# Substitutions in an antibody Fv modelled against bacterial elongation factor Ts

Target, elongation factor Ts: MAGITAAMVKELREMTGAGPLDCKKALEENDGDLQKAAEYLREKGIAKAQKKLGKGRTMNEGVVEVYQHFNKRLAVIVEVNCETDFVANTDQFQSFAKDVALHISSMRPHYVKREDVPADKLEYERNLQLRAEDLEGKPENIKEKIVEGRLDKWFKDIVLMEQEFLKDDSKTIAQLLEETVAAIGESVQISRFSVFALGEDDEDAGEEE

Starting Fv: VH: EVQLVESGGGLIQPGGSLRLSCAASGLYVDLSKMHWVRQAPGKGLEWVSVLTVTENAYYADSVKGRFTISRNNSKNTLYLQMNSLRAEDTAIYYCARAHGRGRPSWGQGTLVTVSS VL: DIQMTQSPSSVSASVGDRVTITCRASQGIDKRLAWYQQKPGKAPQLLIYAADDRASGVPPRFSGSGSGTDFTLTITSLQPEDFASYYCQQYYDSNALTFGGGTKVEIK

Co-folded model of the target and the binder:
């Protein structure tokens, strides 16, 4: 019905904390159904969070999270950023950072984002894949298509944001981050990490052990 | 290099108990999803149990209530406590690490024979 | 549990033959399927994961295909070292893995 009342708007405001104009629009879009309107505002909040990630907000706060394995033969340092020190001190933000550090310790990515992979490493891998024996005799355009698919899988092995989350393999780290941003209401970024494992080299961050 | 070495197998009578061990190197058992898989003589592979990084344990229906998976993190060792053993539990028992999209690792197995 | 139905249970073949093994899941498992090779007295060795990804060091004559419920392992030119048993295994439910019944590839 088109008759959205002030009482309905007030009730949705109390449920969600959203502004009165946003609540009125949500009720109008959902025919006065409070539960659907609340979900509409939640989804809109997710869309705004994704927009924040792309809009160059200043993320100068956050934590440097450390995971040290109890035997002291493995440690991970990861910088996770957000916009305010208030969010940085929340349990939810700090739990995300801890989950990321633990994930890195187990899944051993080399880069945070696909864009962080150096061009020479990508070209080396591409050329290696193009020379694979199982591609012999195939047309060049078919080889290129197959190799691009194989490179996509290779990225999913070495890029943190594209790895399946250790604690819940139904989602990637990128999806976990999106959920965290939606819940916190601030931009969040995983900026960098280092893995120190006794007796291992770590080429990714320019650090050696 | 990952190595998984099982031990503790042997001959046991029905109703008895055994504890299998899987000593790991090249990985940490508490940072990995660790499995037991068995193979009866002349038969196929059968999954037995998993222990997750967060210490949740899951079991095949055939062993539920009789077997317990656990680990000792400081010894980097996975265990399978097998109680109320039956003849159909006769098998080679392997420990394995399955890990995201990466290559799984398997031990060489330890033989458990349950007979009178 | 997700049931994995593998066929055939055995195949007799000669060196150079093409061998095809199929595996069917009782529900959709996307591409979360692995293929293993096992030689007598040895632990299983991974051949294929994610339905069609060849594991490191696996010869290119091994290939996997499929998605959803129907999957295929193909050996395009059988070699003497390929006479072994082969198993499919789903990991869609990573907390309750299941294996196919196996396929024994024997020399003719």

The site on the target combines a patch around Y67, H69, F70 and L74, helical residues including S106, D134, K153 and D157, and a loop carrying E164, L166, K167 and D169. In the starting Fv, CDR-H1 covers the first patch, CDR-L2 pairs with K153 and D134, and CDR-H3 reaches D157, while CDR-H2, CDR-L1 and CDR-L3 meet the loop.

All structures and affinity changes here are computed, and none has been checked by experiment. Each design is built on and compared with the template, the best design up to that point. Antibody residues are marked VH or VL, and unmarked residues belong to the target. Numbering is sequential along each chain.

## Design 1: VH S32H/T54D/H99Y and VL Y91N

VH T54 in CDR-H2 rests against K167, and VH H99 in CDR-H3 against M107. VH S32 (CDR-H1) and VL Y91 (CDR-L3) make no lasting contact with the target.

Predicted affinity increases, and this design becomes the template. VH H32 grazes S106, VH D54 grazes K167, and neither VH Y99 nor VL N91 engages the target. The unchanged VH R101 gains packing against K156. An acid near K167 may be electrostatically favorable, but the gain cannot be assigned to any one substitution.

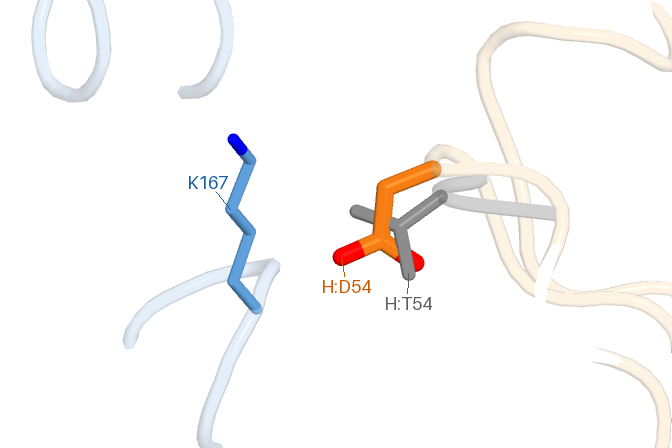
VH T54D beside K167, with the old side chain gray, the new one orange and target residues blue, as in all close-ups. In every panel, a dashed line is a polar contact in that particular model; the text counts only contacts that most of the models share.

## Design 2: VH D30F/D54E/R101L/G102D

VH D30 in CDR-H1 packs against and hydrogen-bonds to H69, and VH D54 lies at the edge of K167. In CDR-H3, VH R101 forms a salt bridge with D157 and lies against K156 and E164, whereas VH G102 has no persistent partner.

Predicted affinity decreases sharply, and the template is kept. No reliable pose emerges, so new contacts cannot be read. Removing an arginine and adding an aspartate beside an acidic surface is a plausible cause, although the other substitutions may contribute.

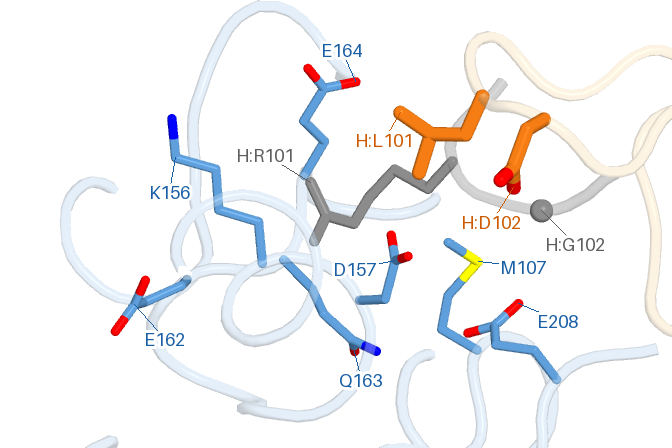
VH R101L/G102D laid onto the template pose, near K156, D157 and E164.

## Design 3: VH Y28P/D30R/R101S and VL D53S

VH Y28 in CDR-H1 lies against H69 and L74, and VH D30 hydrogen-bonds to H69. VH R101 pairs with D157, and VL D53 in CDR-L2 with K153.

The result is a large decrease in predicted affinity, and the design is set aside. Its placement on the target is uncertain. It gives up an aromatic ring and charge pairs in separate loops, which together probably leave too little to anchor the Fv.

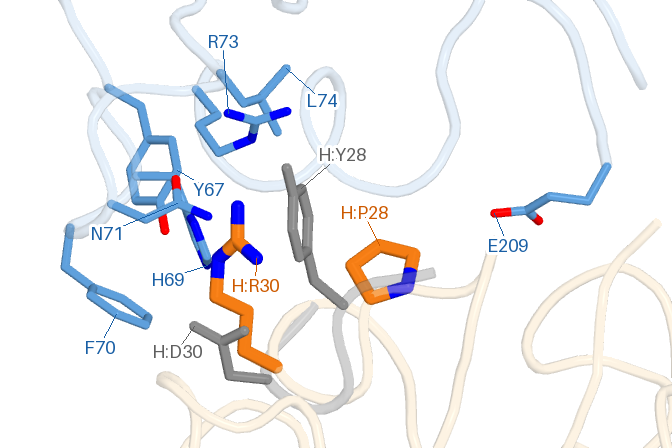
VH Y28P/D30R superimposed on the template pose, near H69, N71 and L74.

## Design 4: VH H32Y and VL D30T

VH H32 makes only glancing contact with S106, and VL D30 in CDR-L1 has no steady partner.

Predicted affinity decreases, so neither substitution is retained. VH Y32 hydrogen-bonds to the backbone of S106, while VL T30 remains unengaged. The contacts do not explain the decrease, which shows that an added hydrogen bond need not mean a better design.

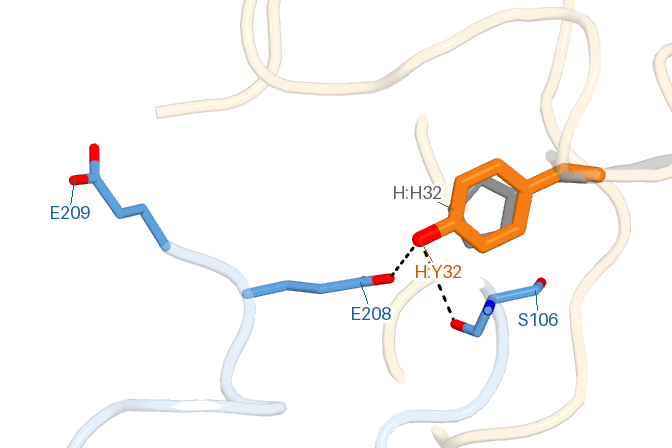
VH H32Y with S106, E208 and E209.

## Design 5: VH D30E and VL S94R

VH D30 hydrogen-bonds to H69, and VL S94 in CDR-L3 to D169.

Here predicted affinity decreases, leaving the template unchanged. VH E30 preserves the interactions with H69, and VL R94 forms salt bridges with E164 and D169. VH Y28 gains N71 and VH S74 gains F70, while VH L31 loses H69. The new charge pairs may not repay the cost of desolvating and ordering an arginine, especially as VL R32 already engages this loop, but the two substitutions are not separated.

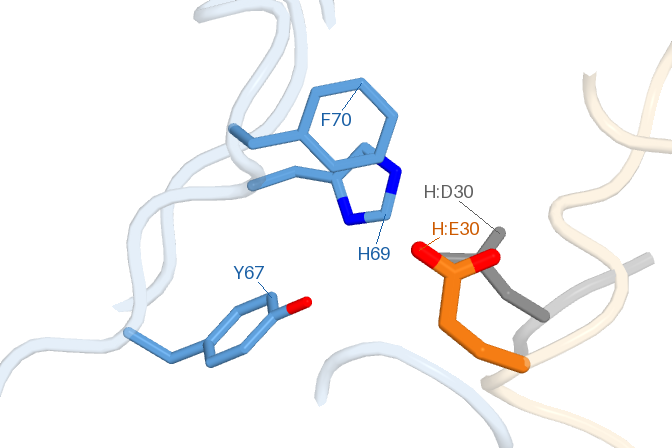
VH D30E beside Y67, H69 and F70.

## Design 6: VH D30R and VL L33V

VH D30 again starts out hydrogen-bonded to H69. VL L33 in CDR-L1 does not engage the target.

This pair increases predicted affinity and is carried forward. VH R30 packs against H69 without the hydrogen bond, and VL V33 stays out of contact. VH Y28 now packs against and hydrogen-bonds to N71, and VH S74 replaces VH N73 against F70. VH L31 loses H69, and VH R101 loses K156.

The hydrogen bond to H69 thus appears dispensable. Similar gains at N71 and F70 occur in design 5, so they alone are unlikely to explain the increase. The added positive charge or an internal effect of VL V33 could be responsible.

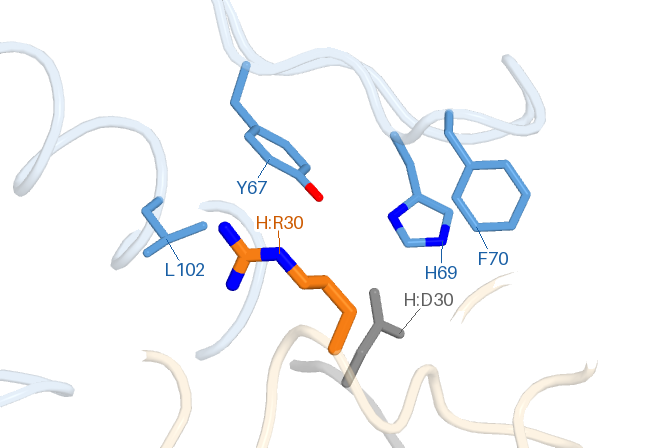
VH D30R with Y67, H69, F70 and L102.

## Design 7: VH P104M

VH P104 sits in CDR-H3 and makes no sustained contact with the target.

Predicted affinity increases, giving a new template. VH M104 is also out of contact, but its neighbors engage: VH R103 forms a salt bridge with D157, VH R101 regains K156, and VH Y99 packs against E209. Proline restricts the backbone, so its replacement probably lets the loop settle more closely onto the target.

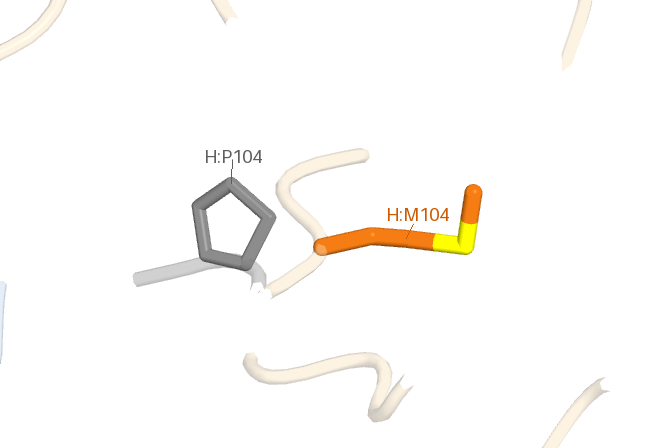
VH P104M, with no target residue close enough to be drawn.

## Design 8: VL D52N

VL D52 in CDR-L2 forms a salt bridge with K153.

Predicted affinity is essentially unchanged, and the aspartate stays. The neutral VL N52 only brushes K153, and VH Y99 loses E209. The neighboring VL D53 also pairs with this lysine, which may make the charge at VL 52 expendable.

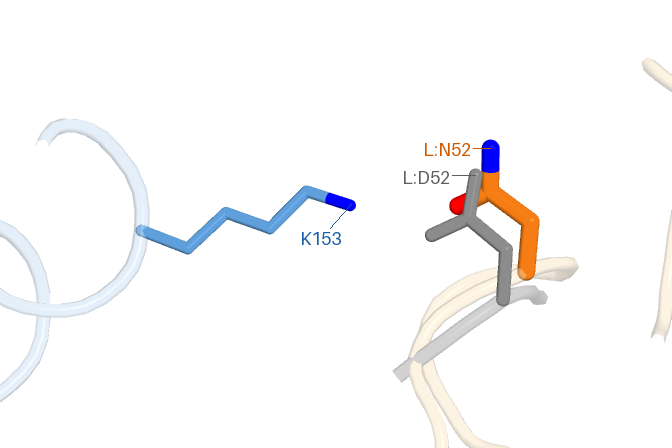
VL D52N beside K153.

## Design 9: VH D54E

In the current template, VH D54 packs against K167 and forms a salt bridge with it.

The substitution leaves predicted affinity about the same and is not adopted. VH E54 keeps the packing but loses the salt bridge, suggesting that the exact geometry of this pair matters little. It also makes VH D54E an unlikely sole cause of the decrease in design 2.

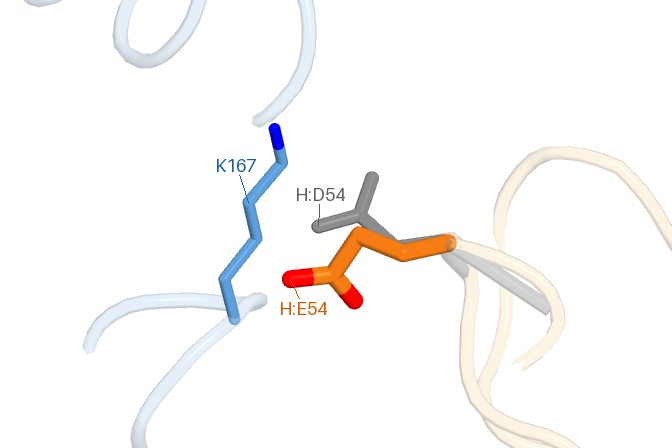
VH D54E beside K167.

## Design 10: VH S105T

VH S105, at the end of CDR-H3, has no stable target contact.

There is no appreciable change in predicted affinity, and the template stands. VH T105 likewise finds no partner, consistent with a position that tolerates an extra methyl group.

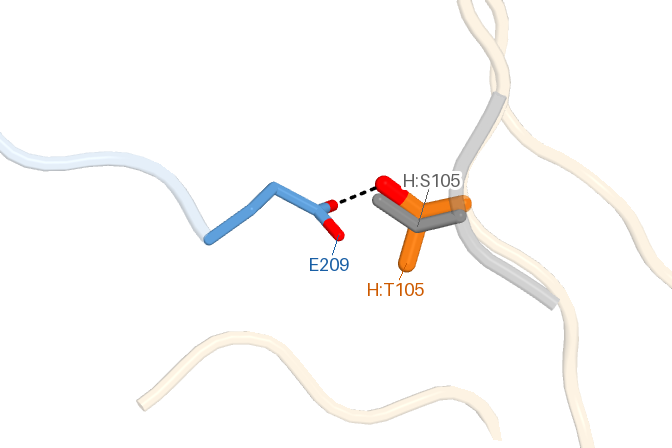
VH S105T near E209.

## Design 11: VH D54S and VL R32E

VH D54 pairs with K167. VL R32 in CDR-L1 forms salt bridges with E164 and D169 and hydrogen-bonds to the D169 backbone.

Predicted affinity decreases steeply, and both substitutions are dropped. The complex cannot be modelled with confidence. The charge reversal is the likelier cause, since it would put a glutamate against acidic residues, although VH D54S is not tested alone.

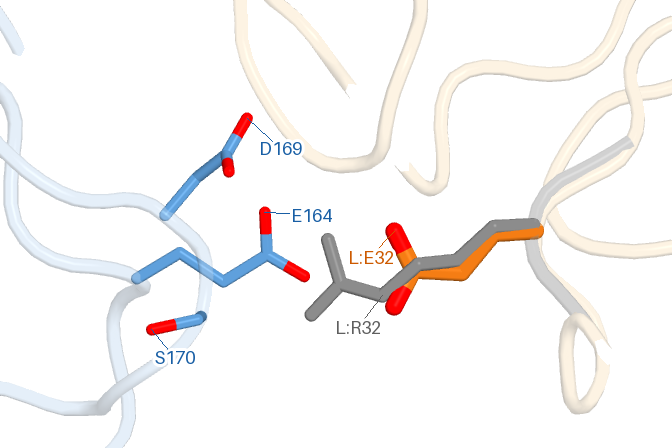
VL R32E placed on the template pose, facing E164, D169 and S170.

## Design 12: VH Y28L/R97K/R103H and VL S94D

VH Y28 lies against H69, N71 and L74 and hydrogen-bonds to N71. In CDR-H3, VH R97 pairs with E208 and VH R103 with D157. VL S94 hydrogen-bonds to D169.

A large decrease in predicted affinity follows, so the template is retained. No dependable pose is found. Leucine lacks tyrosine's ring and hydroxyl, histidine is mostly uncharged, and VL D94 would face another aspartate, so several penalties may add up.

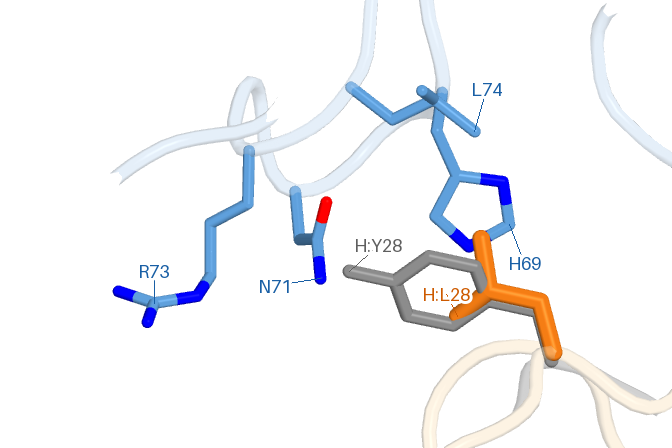
VH Y28L overlaid on the template pose, with H69, N71, R73 and L74.

## Design 13: VH D54E/R101G and VL Y49D/S94L

VH D54 pairs with K167. VH R101 pairs with D157, packs against K156 and makes a backbone hydrogen bond to E164. Framework residue VL Y49 skims D157, and VL S94 hydrogen-bonds to D169.

Predicted affinity decreases strongly, and nothing is carried forward. The binding mode is unresolved. Because VH D54E alone is neutral, the likelier causes are the lost arginine, the new acid near D157 and the lost hydroxyl at VL 94.

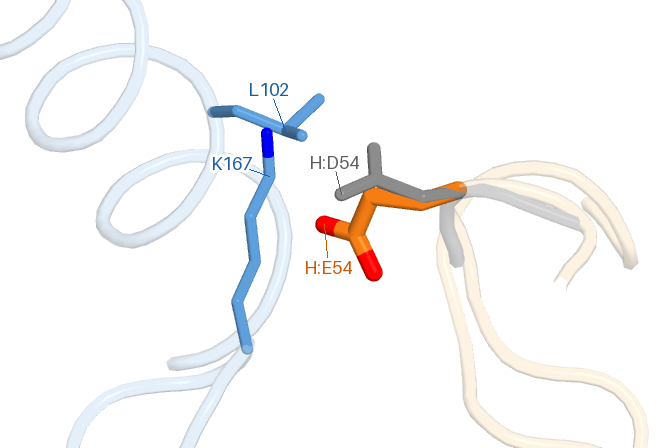
VH D54E laid onto the template pose, near L102 and K167.

## Design 14: VH Y99W

VH Y99 in CDR-H3 rests against E209.

Predicted affinity holds about level, and tyrosine is kept. VH W99 gives up E209 and lightly touches M107. The position seems to accept either ring without depending on either contact.

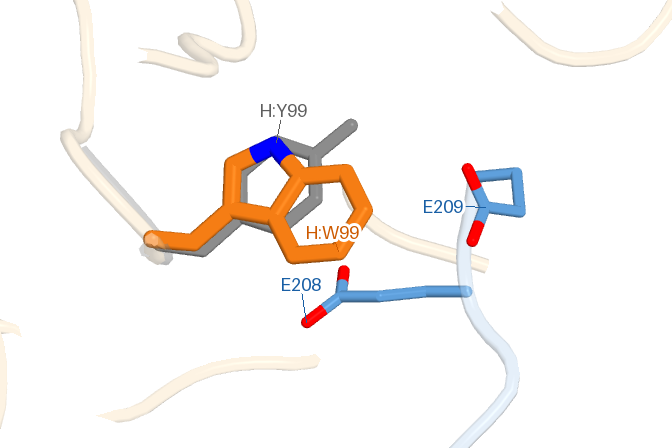
VH Y99W near E208 and E209.

## Final design

Design 7 is the best overall, with a confidently modelled interface and a large increase in predicted affinity over the starting Fv. It carries VH D30R/S32H/T54D/H99Y/P104M and VL L33V/Y91N.

Final Fv: VH: EVQLVESGGGLIQPGGSLRLSCAASGLYVRLHKMHWVRQAPGKGLEWVSVLTVDENAYYADSVKGRFTISRNNSKNTLYLQMNSLRAEDTAIYYCARAYGRGRMSWGQGTLVTVSS VL: DIQMTQSPSSVSASVGDRVTITCRASQGIDKRVAWYQQKPGKAPQLLIYAADDRASGVPPRFSGSGSGTDFTLTITSLQPEDFASYYCQQNYDSNALTFGGGTKVEIK

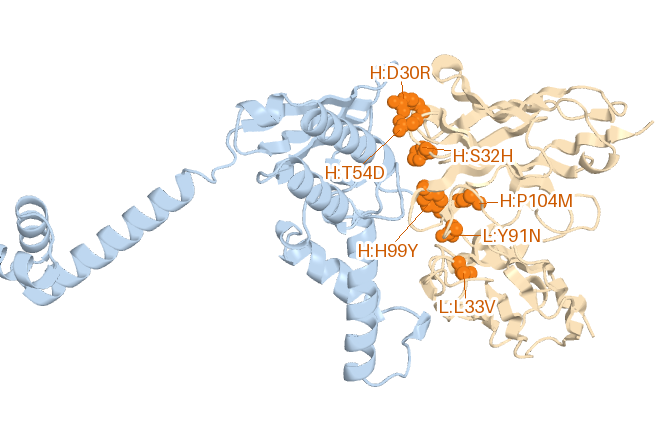
The final complex, with the target pale blue, the Fv pale orange and side chains that differ from the start as orange spheres.

## What the predictions favor at this site

The predictions favor arginines facing the target's acids: VH R101 and VH R103 at D157, VH R97 at E208, VL R32 at E164 and D169, and VL R54 at D134. Every design replacing VH R101 or VL R32 shows a large decrease in predicted affinity, though always alongside other substitutions. Methionine is favored over proline at VH 104, apparently because it helps CDR-H3 engage.

The patch around H69 is served by tyrosine at VH 28 and arginine at VH 30, with VH L31 and VH H32 against S106. The target's lysines are met by acids, VL D52 and VL D53 at K153 and VH D54 at K167, although VL 52 tolerates asparagine and VH 54 glutamate. Serine remains the best-supported choice at VL 94, beside D169.

The predictions argue against placing acids near D157, E164 or D169, removing several anchoring side chains at once, and treating an extra hydrogen bond or salt bridge as a gain in itself.